Target, regulatory protein MunI from Capnocytophaga: MNYLTKIKKIRLEKKISQEDIAFQLGISQSAYAKIETGKQKLSAEQLIKISKILSIDLKELSDSSS

Starting antibody Fv (heavy chain H: and light chain L:, each numbered sequentially): VH: QVQLKESGPGLVAPSQSLSITCTVSGFPVSKYQMHWVRQPPGKGLEWLGVIYTRGQTAYNSALMSRLSINRDNSKSQVFLKLNSLQTDDTAIYYCARAWTDEMEGFIYWGQGTLVTVSA VL: DIQMTQSPASLSASVGETVTITCRASENIYDFLAWYQHKQGKSPQLLVYNADELAEGVPSRFSGSGSGTQFSLKINSLQPEDFGSYYCQHDLYRVHTFGGGTKLEIK

Backbone model:
């Protein structure tokens, strides 16, 4: 499983909108949408912030090869 | 048939407050980001701010101390308020709707309303 | 905030010519750049989004290009209806900024 797909799944399970995450990251919704689909590169800083917003253990993302 | 229409006071004195209403139809106002843009006479477009679907706002940093944006979902209206008016706040004021999830381009605009700030 | 520097400020050209308008961002905005046309007495019109994608209904003589900090709008074979002002705008962050505009006058 692509780690972006896991991020999207967890966001949807927690009922958090792309707009809400984008707002917390200080970026536009369109910028976050492109990150989540892989059309825009995700920085390490952004990944850390997203994991905190979604309460994701980064270890779980790095272990997700399936 | 998405439509947006601004309604404002026309003429306002300096130091007073400006209130403009954007009335929308053809879409639920709470489902889209709504933006405000102005153009002073002889000058370029200036983005003023946005209200997000959940009611959060962001503003042009040069104006944020004087500016507020609010929304009434039941009336399909978005409001712009600008306090402590100066003559250089004279402009045509537009409301605009963001396009889609992956794009924030403004393809739907109101016709604009001229506000003149003069003694 | 990101500063958008647009040039030239004004431009005169004849029908049938090709013109290019440029826009520079003060920092990397990737492809989060839009172009608008604004004719006096009318509402602004989106021409290009994501730096190089044409909005629906925009003639193919318009094209956008660039990424990062340098962007261009090209208008091939100018038509009389192309006169007016052109603005770039970034949309990477919560605060958006327009460029200063380019006034295009047709000779």

All structures and binding outcomes here were predicted by computation, and none was measured.

## Variant 1

H:Asp101Leu/L:Tyr30Phe changed a CDR-H3 aspartate that grazed target Gln29 and a CDR-L1 tyrosine that lay against target Gln40. Predicted binding was unchanged, and the starting design remained the running best. H:Leu101 found no stable contact, while L:Phe30 still rested on Gln40, suggesting that the tyrosine hydroxyl added little.

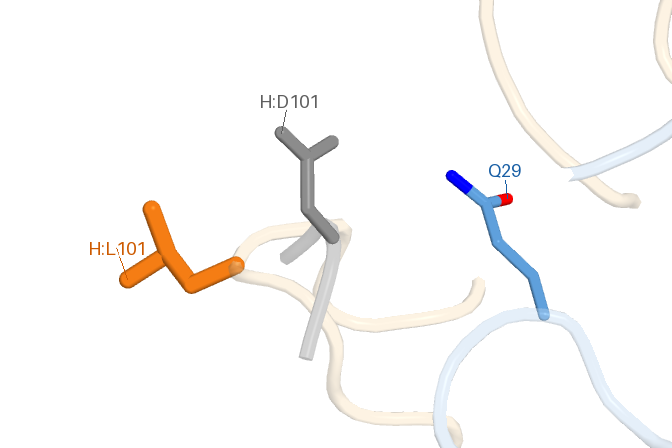
H:Asp101Leu near target Gln29, with the old side chain gray, the new one orange and target residues blue. Only one of the repeated predictions is pictured each time, with dashes for its possible hydrogen bonds; the text goes by what most predictions agree on, which may be fewer bonds.

## Variant 2

H:Tyr52Lys/L:Leu92Val replaced a CDR-H2 ring packed against target Glu19 and Phe23, and a CDR-L3 leucine whose backbone hydrogen-bonded to target Ser28. Predicted affinity fell sharply, and the pair was dropped. The complex could not be modelled reliably. Lysine may have been a poor substitute for a flat ring, or the branched valine may have disturbed the loop backbone.

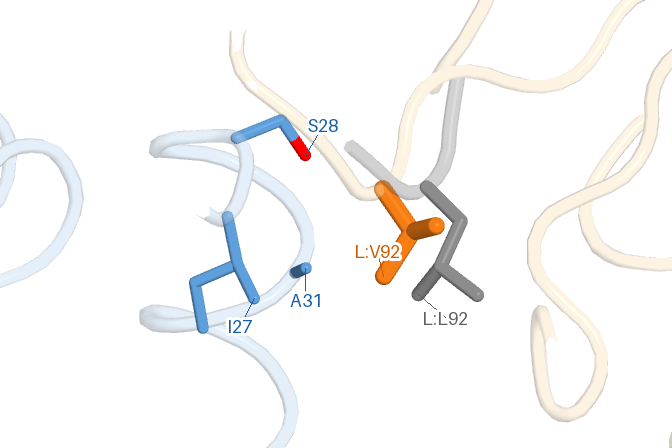
L:Leu92Val with target Ile27, Ser28 and Ala31.

## Variant 3

H:Asp101Val revisited the aspartate at the fringe of target Gln29. The edit was predicted to be harmless but brought no gain, so it was not kept. H:Val101 hydrogen-bonded to Gln29 through its backbone, which requires no particular side chain.

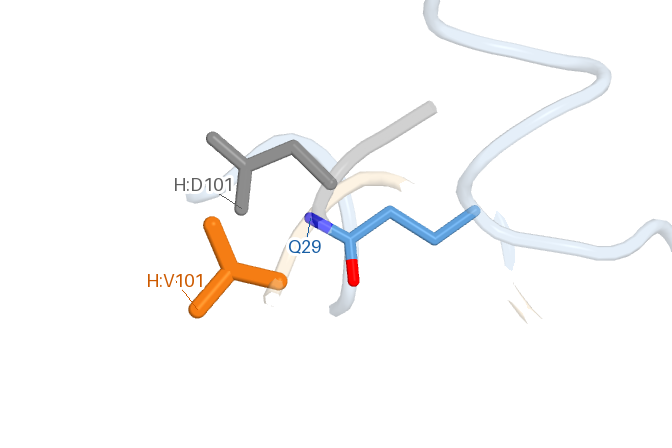
H:Asp101Val near target Gln29, with the old binder laid onto the new pose.

## Variant 4

H:Tyr52Trp enlarged the ring lying on target Glu19 and Phe23. Predicted affinity rose, and this variant became the running best. The tryptophan kept both contacts and also reached target Ala22 and Ser28, so its broader face probably covered this patch more fully. Around it, H:Gln33 switched its hydrogen bond from target Gln29 to Glu19, H:Gln56 gained one to target Asp20, and H:Glu104 gained one to the backbone of target Ser30.

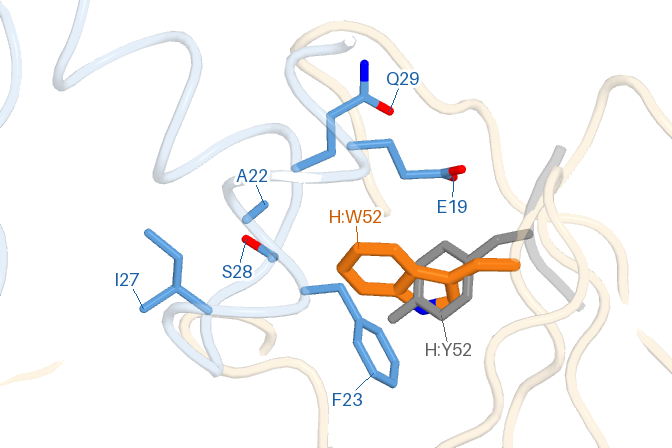
H:Tyr52Trp with target Glu19, Ala22, Phe23 and Ile27 to Gln29.

## Variant 5

In H:Gln56Tyr/L:Arg94Ile, the CDR-H2 glutamine had bonded to target Asp20 and touched Phe23. The CDR-L3 arginine had lain across target Phe23 and Gly26, hydrogen-bonding to both backbones. The pair was predicted to strengthen binding and joined the running best.

H:Tyr56 kept the Asp20 bond and packed against both Asp20 and Phe23. L:Ile94 gave up the bond to Phe23 but retained the other contacts and added target Ile27. Elsewhere, H:Trp52 and H:Arg54 gained contacts, while L:Asp31 lost its salt bridge to target Lys34. Extra packing around Phe23 may explain the gain, though neither edit was tested alone.

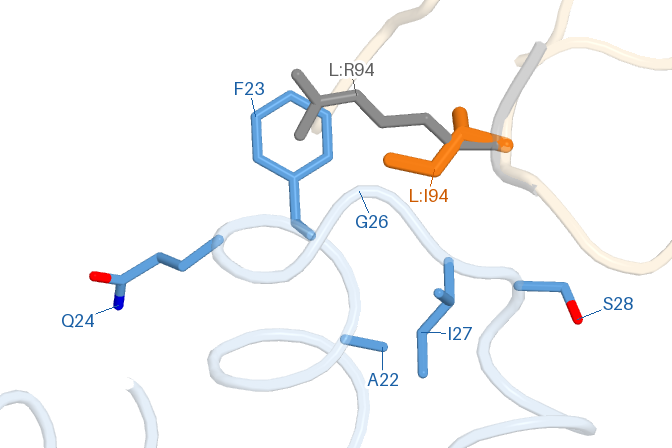
L:Arg94Ile with target Ala22 to Gln24 and Gly26 to Ser28.

## Variant 6

L:Tyr30Thr put a small polar residue in place of the ring against target Gln40. Predicted affinity held steady, and the tyrosine stayed. The threonine hydrogen-bonded to Gln40, apparently an even trade for the packing.

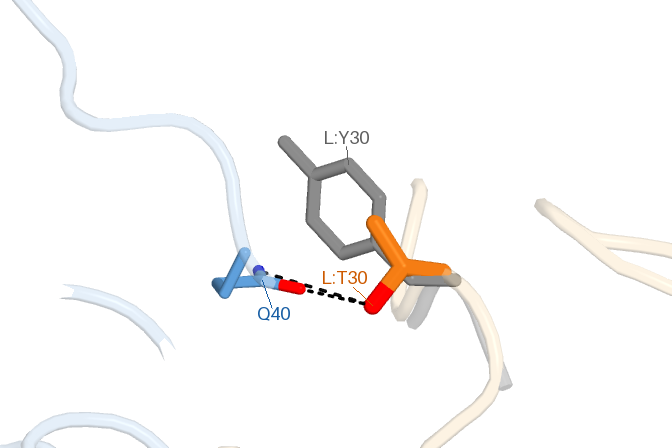
L:Tyr30Thr beside target Gln40.

## Variant 7

L:Tyr30Arg/L:Asp91Tyr altered that same ring and a CDR-L3 aspartate whose backbone bonded to target Ser28. Predicted binding was greatly reduced, leaving the running best as it was. No trustworthy binding arrangement emerged. An arginine might be repelled by the target lysines around Gln40, but the effects of the two edits could not be separated.

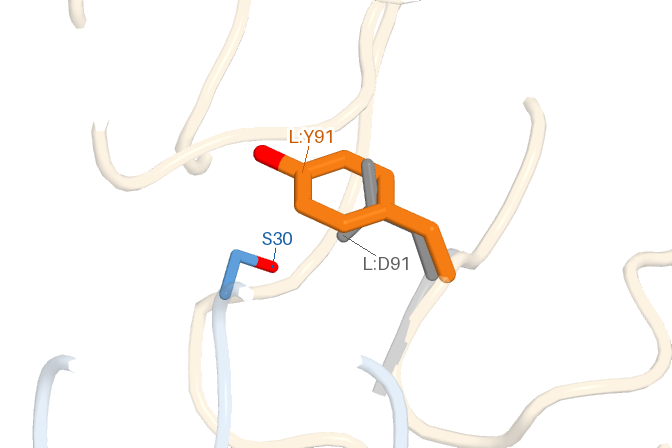
L:Asp91Tyr near target Ser30.

## Variant 8

H:Glu104Lys/L:Phe32Leu reversed the charge of a CDR-H3 glutamate that touched target Ser28 and bonded to the Ser30 backbone. It also replaced a CDR-L1 ring lying on target Ala31, Lys34 and Gln40. The combination was predicted to be harmful and was discarded.

H:Lys104 made no lasting contact, and L:Leu32 touched Ser30, Ala31 and Lys34 but no longer Gln40. The L:Asp31 salt bridge returned, while CDR-H2 packing shifted. Lysine cannot accept hydrogen bonds as glutamate does, a plausible cause, although the leucine may have contributed.

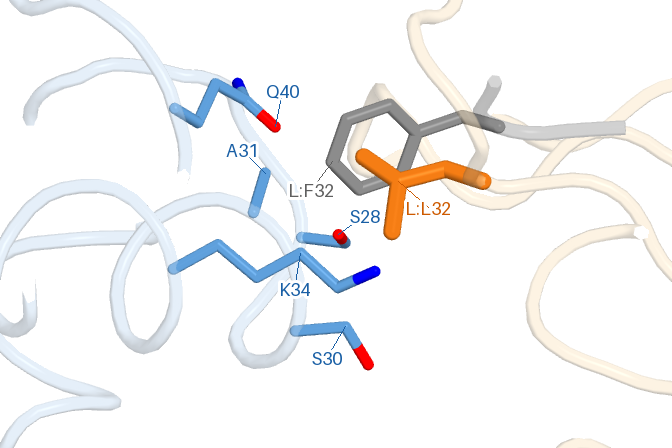
L:Phe32Leu with target Ser28, Ser30, Ala31, Lys34 and Gln40.

## Variant 9

L:Tyr30Trp placed a larger ring where tyrosine met target Gln40. Predicted binding stayed about level, and the edit was set aside. The tryptophan extended to target Lys41, but more coverage of these flexible polar side chains seemed to be worth little.

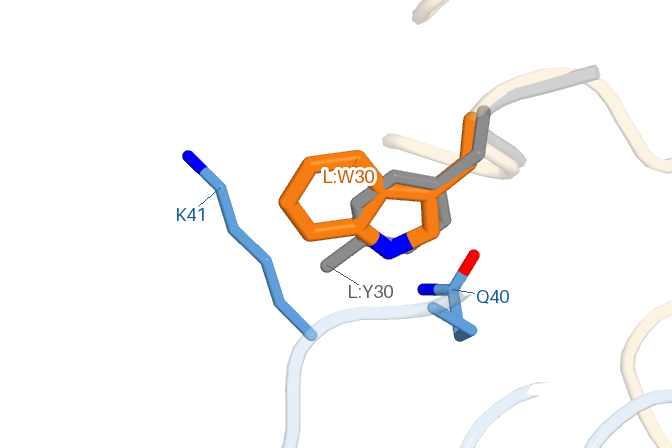
L:Tyr30Trp with target Gln40 and Lys41.

## Variant 10

L:Phe32Asn/L:Ile94Arg removed the ring on target Ala31, Lys34 and Gln40, and restored arginine where isoleucine had covered target Phe23, Gly26 and Ile27. Predicted binding improved, and both edits entered the running best.

L:Asn32 hydrogen-bonded to Lys34 and Gln40, while L:Arg94 kept the isoleucine's contacts and regained the bond to the Phe23 backbone. The L:Asp31 salt bridge re-formed, H:Glu102 packed against target Lys39, and H:Glu104 exchanged packing on target Ser28 for a hydrogen bond. CDR-H2 lost a little packing. An amide plausibly suited the polar Lys34 and Gln40 pair, but the credit could belong to either edit or both.

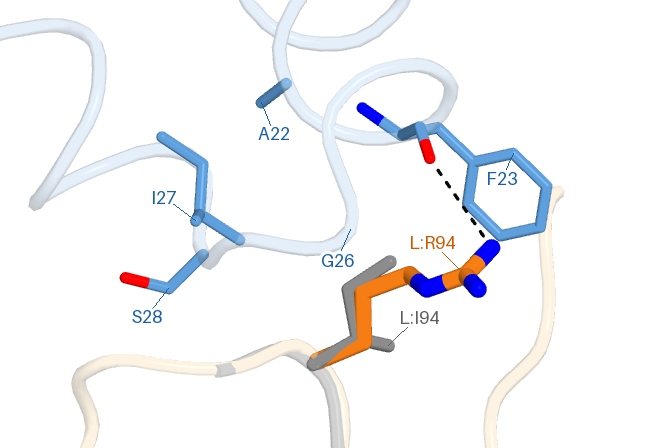
L:Ile94Arg with target Ala22, Phe23 and Gly26 to Ser28.

## Variant 11

L:Arg94Gly removed the side chain spanning target Phe23, Gly26 and Ile27. This was predicted to weaken binding severely, so the arginine was retained. Glycine only skimmed target Ile27 and Ser28, the backbone bond to Gly26 disappeared, and H:Trp52 lost contact with Ser28. The position probably needed a substantial side chain, both to cover Phe23 and to steady the loop.

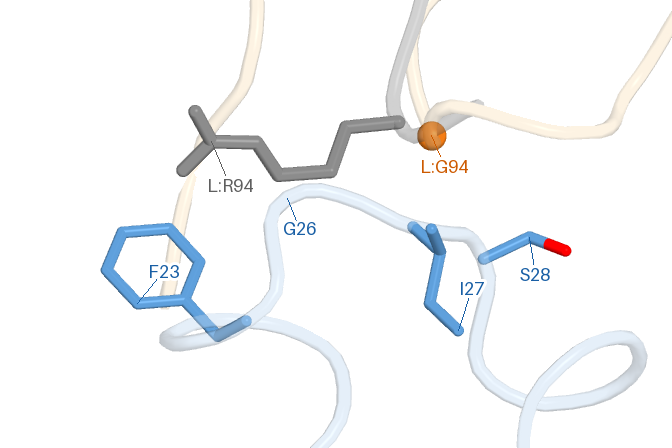
L:Arg94Gly with target Phe23 and Gly26 to Ser28.

## Variant 12

L:Tyr93His changed the CDR-L3 ring resting on target Ile27. Predicted affinity was essentially the same, and the edit was not adopted. Histidine made only glancing contact with target Gly26 to Ser28, suggesting that the tyrosine's packing was a minor contribution.

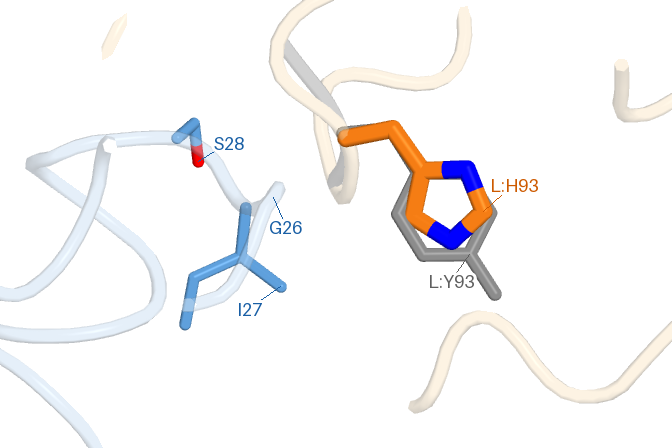
L:Tyr93His with target Gly26, Ile27 and Ser28.

## Variant 13

L:Asp31Glu lengthened the CDR-L1 acid that formed a salt bridge with target Lys34. The change was predicted to be neutral, and the running best kept aspartate. Glutamate hardly reached the lysine. The bridge may have been dispensable because L:Asn32 and L:Asn50 also offered Lys34 hydrogen bonds.

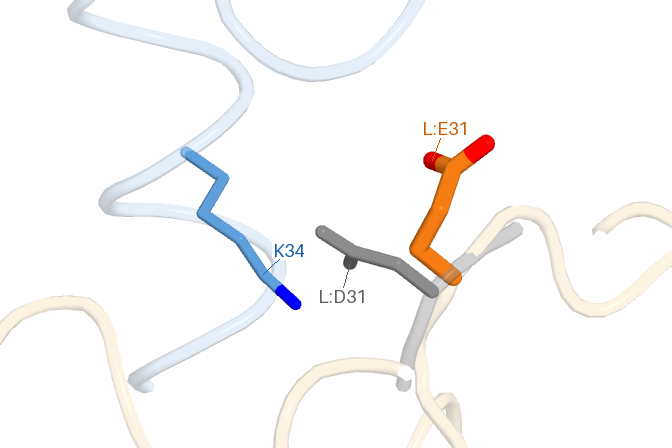
L:Asp31Glu beside target Lys34.

## Variant 14

H:Thr57Leu/H:Thr100Tyr replaced threonines in CDR-H2 and CDR-H3 that brushed target Phe23 and Gln29, respectively. Predicted binding did not shift appreciably, and neither edit was carried forward. H:Leu57 remained marginal, while H:Tyr100 packed against Gln29. The contacts did not explain why that addition brought no benefit.

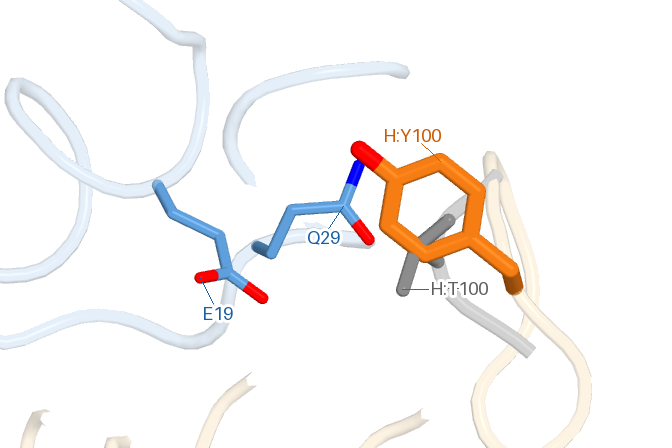
H:Thr100Tyr with target Glu19 and Gln29.

## Variant 15

H:Arg54Gly/L:His96Arg removed a CDR-H2 arginine that packed on target Glu19, bonded to it through the backbone and formed a salt bridge with Asp20. It also replaced a CDR-L3 histidine at the margin of target Ser28. Together the edits were predicted to be harmless, and the running best stood.

H:Gly54 preserved the backbone bond, and L:Arg96 stayed peripheral. H:Gln33 lost its Glu19 bond, while H:Glu104 moved its hydrogen bonds to the backbone of target Gln29 and Ser30. The salt bridge may have contributed little, unless other changes masked its loss.

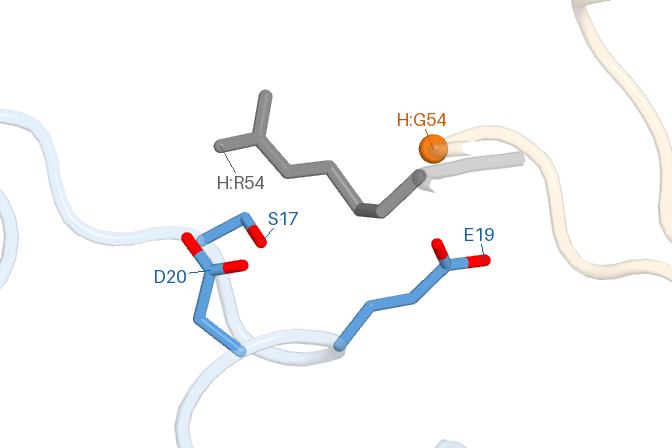
H:Arg54Gly with target Ser17, Glu19 and Asp20.

## Variant 16

L:Asp91Tyr/L:Arg94Tyr changed the aspartate whose backbone bonded to target Ser28 and the arginine over target Phe23, Gly26 and Ile27. Predicted affinity neither rose nor fell noticeably, and the pair was left out.

L:Tyr91 kept its backbone bond, though L:Leu92 lost one of its bonds to Ser28. L:Tyr94 still covered Phe23 and Gly26 and bonded to the Gly26 backbone, suggesting that bulk mattered more than charge there. The tolerance of L:Tyr91 pointed toward L:Tyr30Arg as the problem in variant 7, although the surrounding sequence differed.

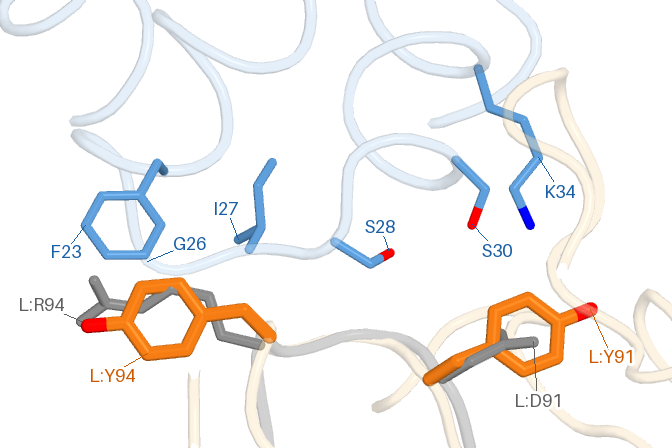
L:Arg94Tyr/L:Asp91Tyr with target Phe23, Gly26 to Ser28, Ser30 and Lys34.

## Final design and target preferences

Variant 10 was the overall best, carrying H:Tyr52Trp/H:Gln56Tyr/L:Phe32Asn relative to the start. Its predicted binding was far stronger, and its interface was modelled with confidence.

Final sequence: VH: QVQLKESGPGLVAPSQSLSITCTVSGFPVSKYQMHWVRQPPGKGLEWLGVIWTRGYTAYNSALMSRLSINRDNSKSQVFLKLNSLQTDDTAIYYCARAWTDEMEGFIYWGQGTLVTVSA VL: DIQMTQSPASLSASVGETVTITCRASENIYDNLAWYQHKQGKSPQLLVYNADELAEGVPSRFSGSGSGTQFSLKINSLQPEDFGSYYCQHDLYRVHTFGGGTKLEIK

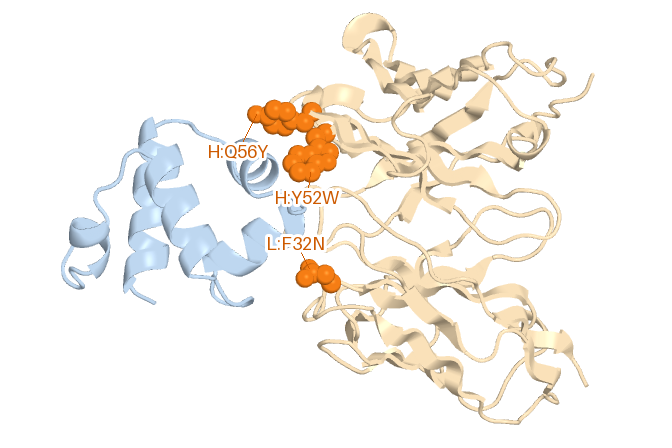
The final complex, with the target pale blue, the binder pale orange and side chains differing from the start as orange spheres.

The predictions favored broad side chains around target Phe23: tryptophan at H:52, probably tyrosine at H:56, and a sizeable residue at L:94, where arginine, isoleucine and tyrosine all fitted. The best model held target Ser28 through the backbone of L:91 and L:92, and met the polar surface with hydrogen-bond acceptors: H:Glu104 for target Ser28 and Ser30, and L:Asn32 for target Lys34 and Gln40. H:Thr53 also bonded to target Glu19 and H:Glu102 to Thr37 and Lys39, but neither was varied.

Added bulk at L:30, H:57 or H:100 brought no predicted gain, and the salt bridges from L:31 and H:54 appeared expendable. The clearest thing to avoid was glycine at L:94. Lysine at H:52 or H:104 and arginine at L:30 were also suspect, though each was tried only alongside another edit.